The target is a bacterial Pleckstrin homology domain-containing protein from Lentilactobacillus.

Target sequence: MNHVSFQDGNLIVEPEGLDKVWAFKAKLTIPVNHIRSLTVASKGQLKADGYWQHLQLRAGGLGLPNKKAGNFMDGTTESFVNISGKDDILFATLQNDHYDYLFLTVRNPAKLMSQCQRLTKMAD

Starting nanobody, numbered sequentially along the chain: QVQLVESGGGLVQAEGSLRLSCLVSGDSISDYIVGWYRQAPGKQREFVARIENPRKIDYADSVRGRFTISKDNSKKTLYLQMGSLQPEDTAVYYCRLEFLQTYWGQGTQVTVSS

Co-folded model of the target and the binder:
Amino acid sequence: MNHVSFQDGNLIVEPEGLDKVWAFKAKLTIPVNHIRSLTVASKGQLKADGYWQHLQLRAGGLGLPNKKAGNFMDGTTESFVNISGKDDILFATLQNDHYDYLFLTVRNPAKLMSQCQRLTKMAD
Amino acid sequence: QVQLVESGGGLVQAEGSLRLSCLVSGDSISDYIVGWYRQAPGKQREFVARIENPRKIDYADSVRGRFTISKDNSKKTLYLQMGSLQPEDTAVYYCRLEFLQTYWGQGTQVTVSS
């Protein structure tokens, strides 16, 4: 599980508890202008959309059927992953960032989506 | 009022080729993640190909090596070159643009006969 918030034009991701250990990261800071899209989707939807296929190799962390944490790669992309259970996933595509994708379990993904949309509506 | 219009679908014999086009109006396409999806009758819409930037192009495993996605930013057009077509490729093909929100076209039918 992650605590996720928007602060000062950044998306702040803080893995909770032992997830910090498995993800090798206490805090991830992503400028909002690096976010190309942010959605809430099931694992099945991310597979159908061709995004799940990027999680080929784990560069550290944990990879169990109902728990994935750490950096995942497919040879051309890198993803920050911290998901657990069968809950819907907060999924981001990024630009100009070390990570290409974020896959996160969060408590209230709908609230974060609304905040992101308001903050990034300048795409026009 | 971004609008997407697909064209180039039709009936083709197995092992044949088609080129689909997607004309975008109402915005430039250079900042969008652009892609093609398809939906066969009774199935979930599935990913076919995607361009995120020139060096980041993805294909579904079922089409890799047979299909080629490309775009022309000046013509605001996305393309899908489909080769070595099989009856299993029969579907309605949709173009998709993604930047903070998602836009879909209305689709173009591709039918591959054996």
């Amino acid at each position: 599980m992650n605590h996720v918030s928007f602060q000062d034009g950044n998306l702040i991701v803080e893995p909770e508890g032992l997830d910090k250990v498995w993800a090798f990261k206490a805090k991830l800071t992503i400028p909002v202008n690096h976010i190309r899209s942010l959605t809430v989707a099931s694992k099945g939807q991310l597979k159908a959309d061709g995004y799940w296929q990027h999680l080929q190799l784990r560069a550290g962390g944990l990879g169990l059927p109902n728990k994935k944490a750490g950096n995942f790669m497919d040879g051309t992309t890198e993803s920050f992953v911290n998901i657990s259970g069968k809950d819907d996933i907060l999924f981001a595509t990024l630009q100009n960032d070390h990570y290409d994708y974020l896959f996160l379990t969060v408590r209230n993904p709908a609230k974060l989506m609304s905040q992101c949309q308001r903050l990034t509506k300048m795409a026009d | 009022q971004v609008q997407l219009v697909e064209s180039g679908g039709g009936l083709v014999q197995a092992e044949g080729s088609l080129r689909l086009s997607c004309l975008v109006s109402g915005d430039s396409i250079s900042d969008y993640i652009v892609g093609w999806y398809r939906q066969a009758p009774g199935k979930q819409r599935e990913f076919v190909a995607r361009i995120e930037n020139p060096r980041k192009i993805d294909y579904a495993d079922s089409v890799r090596g047979r299909f080629t996605i490309s775009k022309d930013n000046s013509k605001k057009t996305l393309y899908l070159q489909m080769g070595s077509l099989q009856p299993e490729d029969t579907a309605v093909y949709y173009c998709r643009l993604e930047f903070l929100q998602t836009y879909w076209g209305q689709g173009t039918q591709v039918t591959v006969s054996s």

All structures and binding effects here are model predictions, so experiments could show something different.

## Lys56→Ser and Phe99→Tyr

The first variant pairs Lys56→Ser in CDR2 with Phe99→Tyr in CDR3, and its predicted affinity is lower than that of the starting design, our baseline. Originally, Lys56 forms a salt bridge with the target's Asp100, and Phe99 rests against the target's Arg36. The variant has no reliable docked structure, so its contacts are unknown, and either change could be responsible.

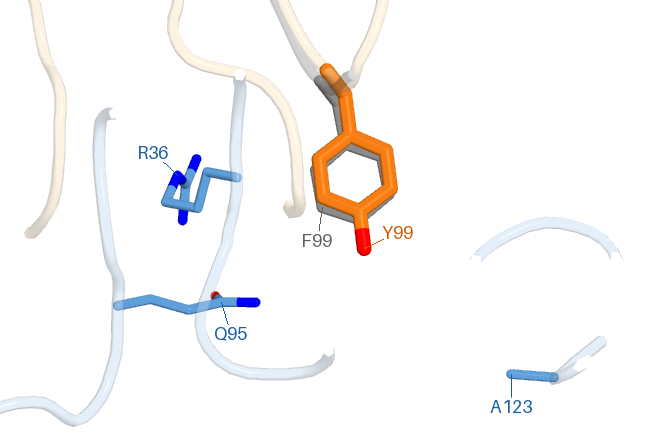
Phe99→Tyr near target Arg36, Gln95 and Ala123, with the old side chain in gray, the new one in orange and target residues in blue. Each close-up shows one of several predicted models, with close polar atoms joined by dashes; a bond that most other predictions lack is treated as absent in the text.

## Arg50→Asn

Predicted affinity after Arg50→Asn in CDR2 turns out far lower. Arg50 hydrogen bonds to the backbone of target Asp49, and both bonds to and lies against target Tyr51. The variant cannot be placed with confidence, but asparagine is plausibly too short to do these jobs.

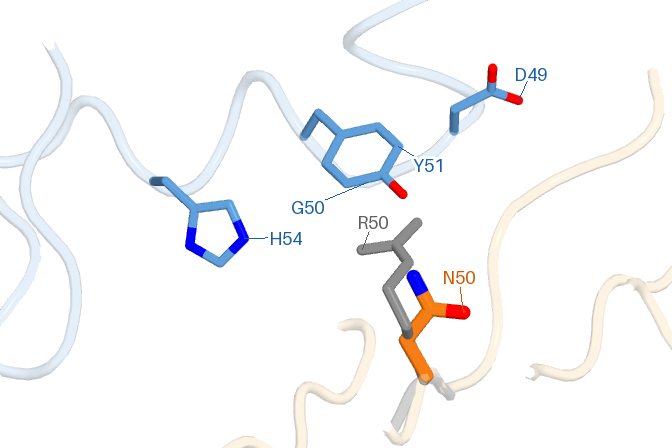
Arg50→Asn, overlaid on the baseline pose, near target Asp49, Gly50, Tyr51 and His54.

## Glu52→Ile

With Glu52→Ile in CDR2, the nanobody is expected to bind about as well as before. Isoleucine gives up a hydrogen bond to the target's Tyr101 but still leans on that residue, and the backbone bond to target Arg36 survives. The lost bond looks dispensable, though the baseline keeps Glu52.

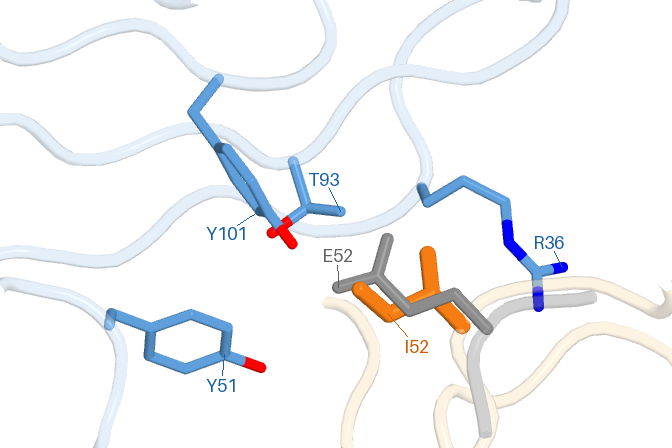
Glu52→Ile near target Arg36, Tyr51, Thr93 and Tyr101.

## Phe99→Arg

For predicted binding, Phe99→Arg is beneficial, and this variant becomes the baseline. Where phenylalanine sat against target Arg36, arginine only grazes Arg36, Ser37, Leu38 and Asp124. The nanobody's neighboring Leu100 gains contact with target Ser37. Attraction to the acidic Asp124 or a better-seated loop might help, but such light contacts do not settle it.

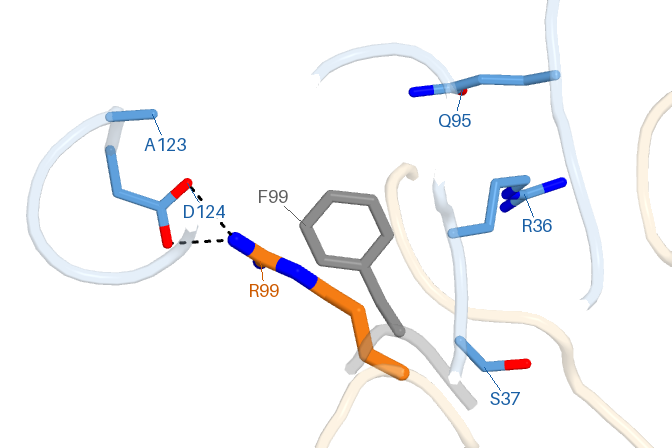
Phe99→Arg near target Arg36, Ser37 and Asp124.

## Glu52→Gln and Asn53→Gly

If Glu52→Gln and Asn53→Gly are introduced in CDR2, the computed verdict is little change, and the baseline stands. Gln52 reproduces glutamate's contacts with target Arg36 and Tyr101, while position 53 only brushes Arg36 either way. A negative charge at 52 seems unnecessary.

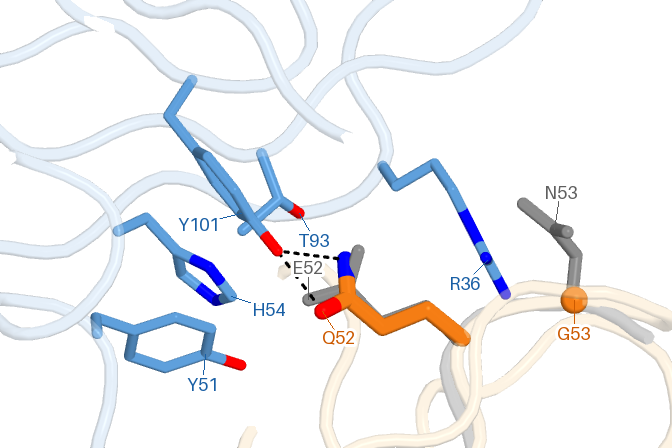
Glu52→Gln and Asn53→Gly near target Arg36, Thr93 and Tyr101.

## Asp31→Asn and Leu100→Phe

A nanobody with Asp31→Asn in CDR1 and Leu100→Phe in CDR3 is a far stronger predicted binder, and both changes enter the baseline. Position 31 loses its backbone hydrogen bond to target Arg36. Phe100 covers the target's Leu38, Cys116, Gln117 and Thr120, as leucine did, though no longer Ser37. Next door, Arg99 gains a backbone-to-backbone bond with target Leu38.

The larger ring may fit better between the target's strand and helix, although this variant cannot separate the two changes.

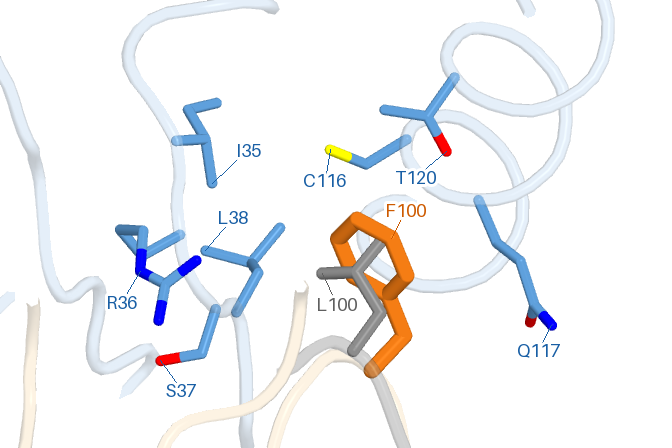
Leu100→Phe near target Leu38, Cys116, Gln117 and Thr120.

## Asn53→Arg

The Asn53→Arg variant seems to match the baseline in predicted affinity and is not kept. Asparagine hardly reached target Arg36, whereas arginine makes a salt bridge with target Asp100 and a hydrogen bond to the backbone of target Leu94. The cost of shedding water and fixing a flexible side chain may cancel these gains.

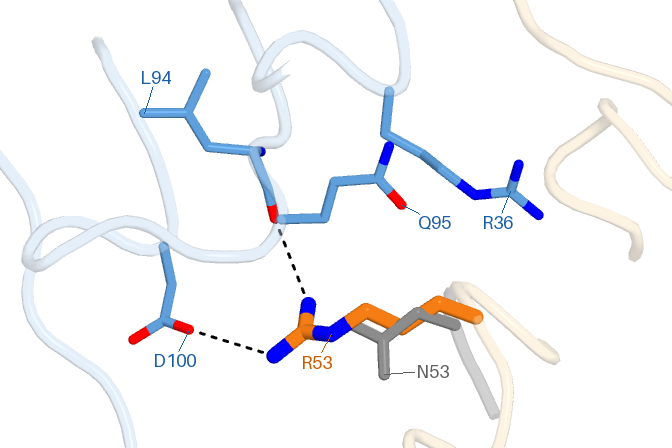
Asn53→Arg near target Arg36, Leu94, Gln95 and Asp100.

## Arg99→Asn

Modelled affinity after Arg99→Asn comes out lower. The backbone bond to target Leu38 disappears, leaving only glancing contacts, and the nanobody's Glu98 stops packing against target Tyr51. New contacts from Asn31 and Phe100 do not compensate. Since asparagine has the same backbone atoms, the side chain probably influences how CDR3 sits.

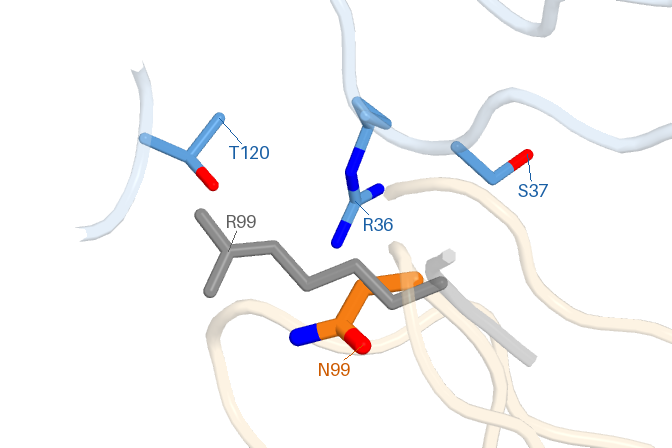
Arg99→Asn near target Arg36, Ser37 and Thr120.

## Arg50→Lys

With Arg50→Lys in place, the nanobody is predicted to be an inferior binder. Lysine keeps the positive charge, the bond to target Asp49's backbone and the packing against target Tyr51, but misses the hydrogen bond to Tyr51. Arginine's broad guanidinium group can apparently serve both partners in a way that lysine's single amine cannot.

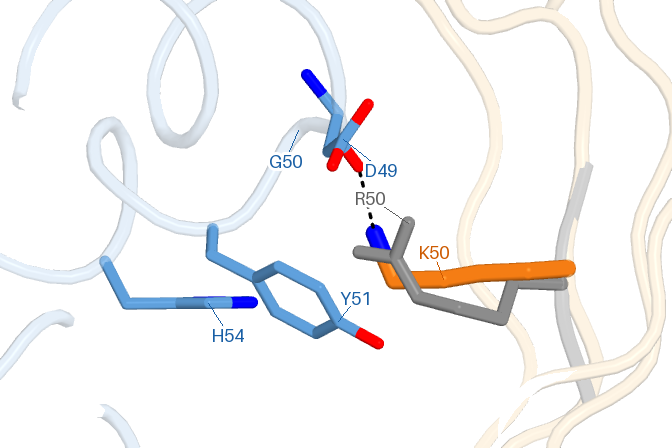
Arg50→Lys near target Asp49, Gly50, Tyr51 and His54.

## Asp58→Asn and Phe100→His

For modelled binding, Asp58→Asn in CDR2 together with Phe100→His is detrimental. Position 58 loses its hydrogen bond to target His54. His100 forms hydrogen bonds with target Leu38, Gln117 and Thr120, but no longer packs against Leu38 or Cys116, and Arg99's backbone bond is lost. Polar contacts may be a poor trade for nonpolar packing here, though either change could contribute.

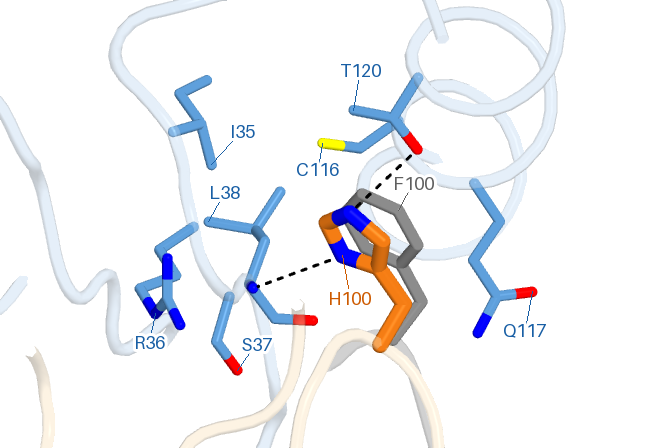
Phe100→His near target Ser37, Leu38, Cys116, Gln117 and Thr120.

## Ile33→Pro

If Ile33→Pro is made in CDR1, the prediction is a large impairment. Proline retains isoleucine's contact with target Thr93 and adds Ser37. Despite a few other gains, three backbone hydrogen bonds vanish: the nanobody's Tyr32 and Glu52 to target Arg36, and its framework Phe47 to target Ala48. Proline's constrained backbone likely shifts the fit across the interface.

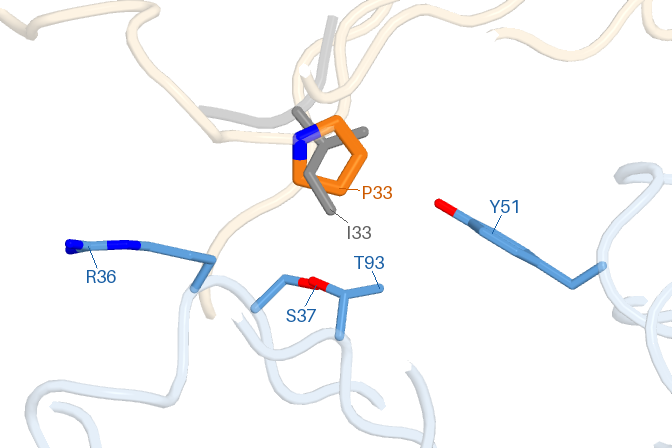
Ile33→Pro near target Arg36, Ser37, Tyr51 and Thr93.

## Phe100→Gln

The nanobody with Phe100→Gln is a far weaker predicted binder than the baseline. Glutamine hydrogen bonds with target Arg36 and Gln117, but of phenylalanine's packing partners only Thr120 remains. Arg99's bond to target Leu38 goes too. This single change suggests that the site needs hydrophobic bulk more than hydrogen bonds.

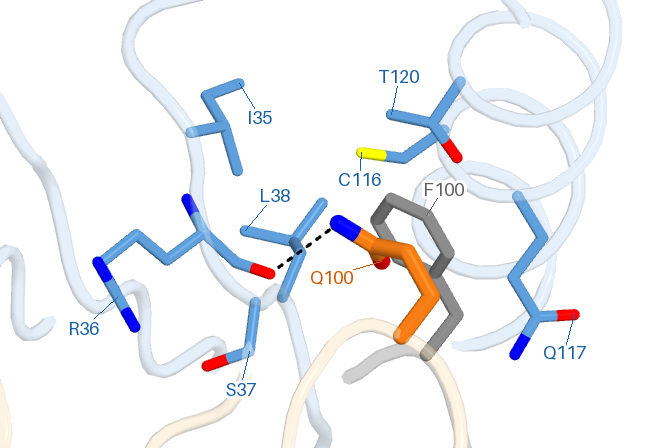
Phe100→Gln near target Arg36, Leu38, Cys116, Gln117 and Thr120.

## Asp58→Pro and Phe100→Trp

Combining Asp58→Pro with Phe100→Trp appears to leave predicted affinity about the same, so neither is adopted. Pro58 gives up the bond to target His54 and finds no lasting partner. Trp100 keeps all of phenylalanine's contacts and adds target Ile35 and Ser37. A larger ring evidently fits, but a gain there could be hiding a loss at 58.

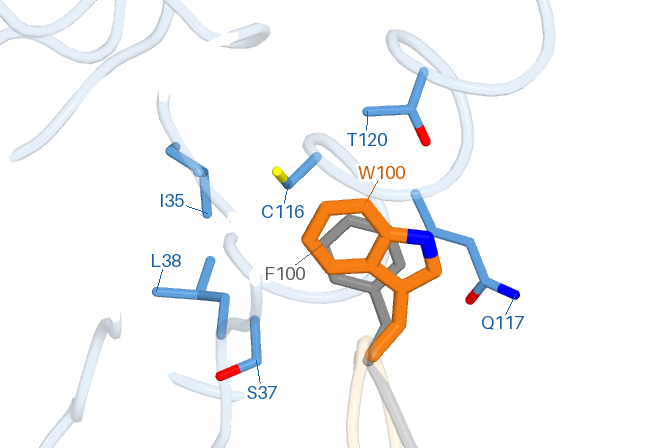
Phe100→Trp near target Ile35, Ser37, Leu38, Cys116, Gln117 and Thr120.

## Asn31→Val

Computed affinity after Asn31→Val is essentially unchanged, and Asn31 stays. Valine restores a backbone hydrogen bond to target Arg36, which asparagine only skims. Neither that bond nor the polarity of the side chain seems to matter much.

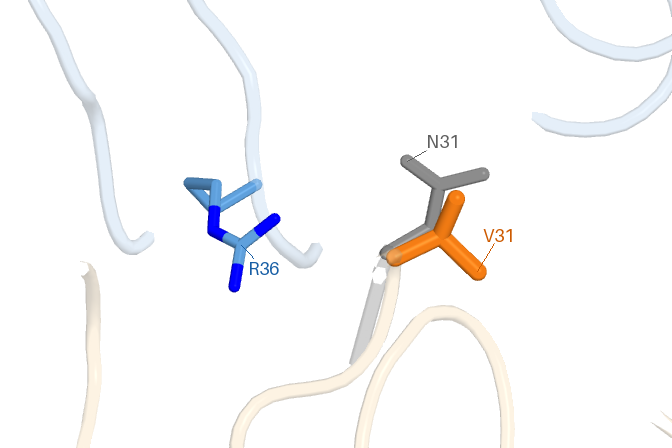
Asn31→Val near target Arg36.

## Glu98→Ala

With Glu98→Ala in CDR3, the nanobody is expected to bind less well. Glutamate lies against target Thr39 and Tyr51 and hydrogen bonds to the latter, while alanine just brushes target Ser37. As at position 50, losing a bond to Tyr51 accompanies a poorer result, although the lost packing may also count.

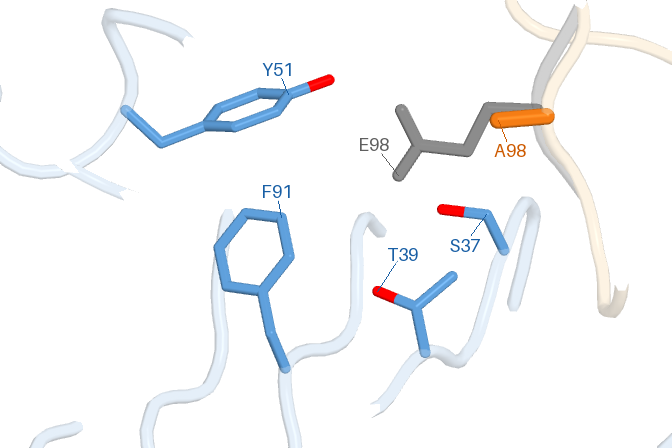
Glu98→Ala near target Ser37, Thr39, Tyr51 and Phe91.

## Asn31→Asp and Gln101→Arg

For predicted binding, Asn31→Asp plus Gln101→Arg in CDR3 is neutral, leaving the baseline as it is. Asp31 regains its backbone bond to target Arg36, and position 101 goes from a faint contact with target Gln117 to nothing persistent. Restoring the original Asp31 at no apparent cost suggests that Phe100 drove the earlier joint gain, unless Arg101 is compensating.

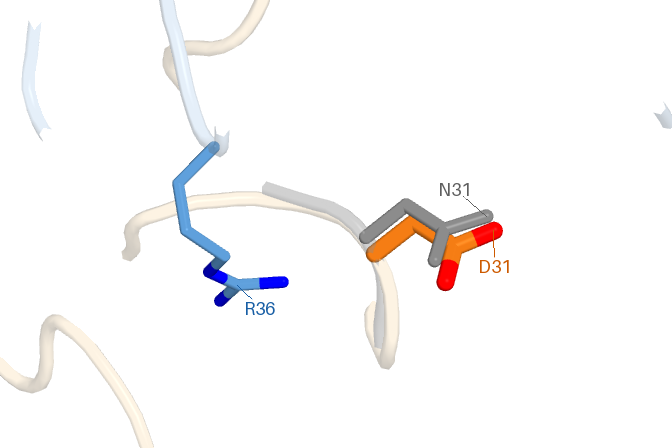
Asn31→Asp near target Arg36.

## Arg50→Ile

If Arg50→Ile is introduced, the modelled result is a steep drop. Isoleucine cannot make arginine's side-chain hydrogen bonds and scarcely reaches target Asp49 or Tyr51. The nanobody's Tyr32, Asp58 and Glu98 also lose their bonds to target Arg36, His54 and Tyr51, respectively. Arg50 appears to help hold the surrounding network in position.

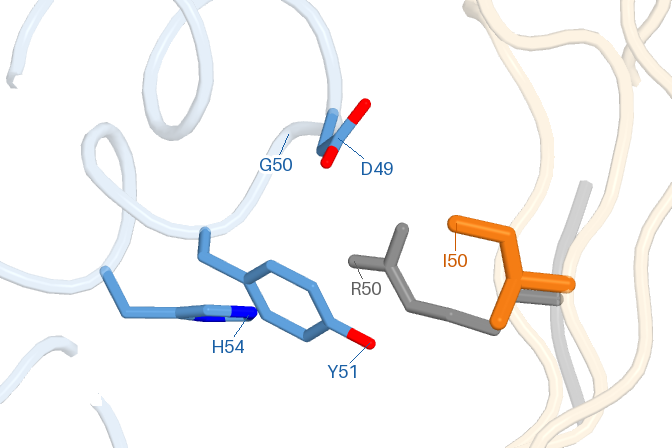
Arg50→Ile near target Asp49, Gly50, Tyr51 and His54.

## Ser30→Glu

A nanobody with Ser30→Glu in CDR1 is comparable to the baseline in predicted binding, and the change is not retained. Both residues bond to target Arg36 through their backbone, which probably explains why the side chain makes little difference.

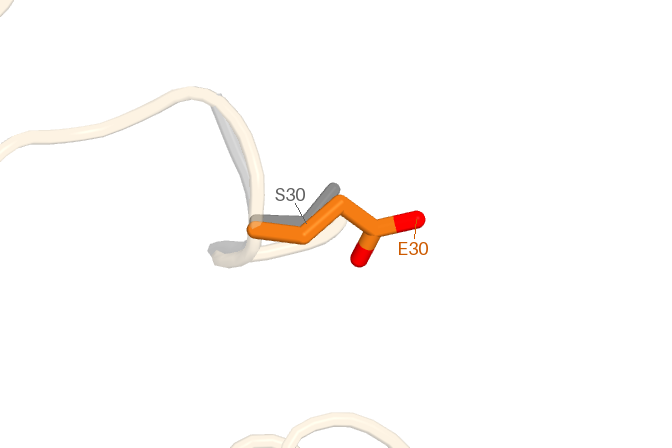
Ser30→Glu, with no target residue close enough to be drawn.

## What the predictions favor

The best design carries Asp31→Asn, Phe99→Arg and Leu100→Phe. It is predicted to bind far better than the starting nanobody, with moderate confidence in the modelled interface.

Final sequence: QVQLVESGGGLVQAEGSLRLSCLVSGDSISNYIVGWYRQAPGKQREFVARIENPRKIDYADSVRGRFTISKDNSKKTLYLQMGSLQPEDTAVYYCRLERFQTYWGQGTQVTVSS

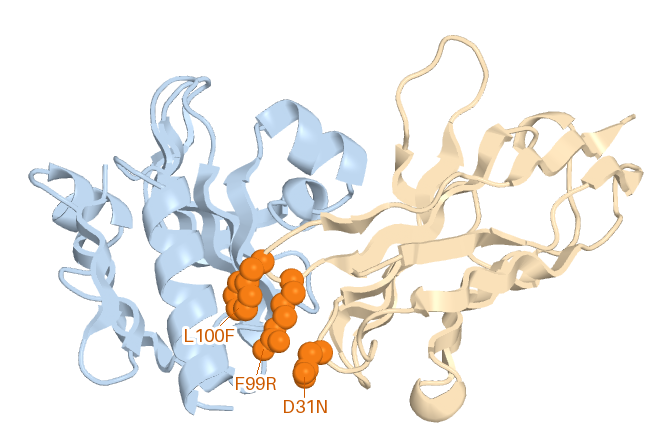
The final complex, with the target in pale blue, the nanobody in pale orange and side chains that differ from the start as orange spheres.

The predictions favor a large aromatic side chain at nanobody position 100, against target Leu38, Cys116, Gln117 and Thr120. Phenylalanine suits it, and tryptophan may too. Beside it, arginine at 99 does better than phenylalanine or asparagine. Around target Asp49 and Tyr51, they favor keeping Arg50, with its reach and multiple hydrogen bond donors, and Glu98. The salt bridge from Arg96 to target Asp49 and the framework contacts of Tyr37 and Phe47 also persist, though their value is untested.

Nanobody positions 30, 31, 52 and 53 look tolerant. The changes to avoid are polar replacements at 100, proline at 33, trimming Glu98 to alanine and replacing Arg50, even with lysine. Against this target, added polar contacts do not by themselves improve predicted binding, and they do not make up for lost hydrophobic packing.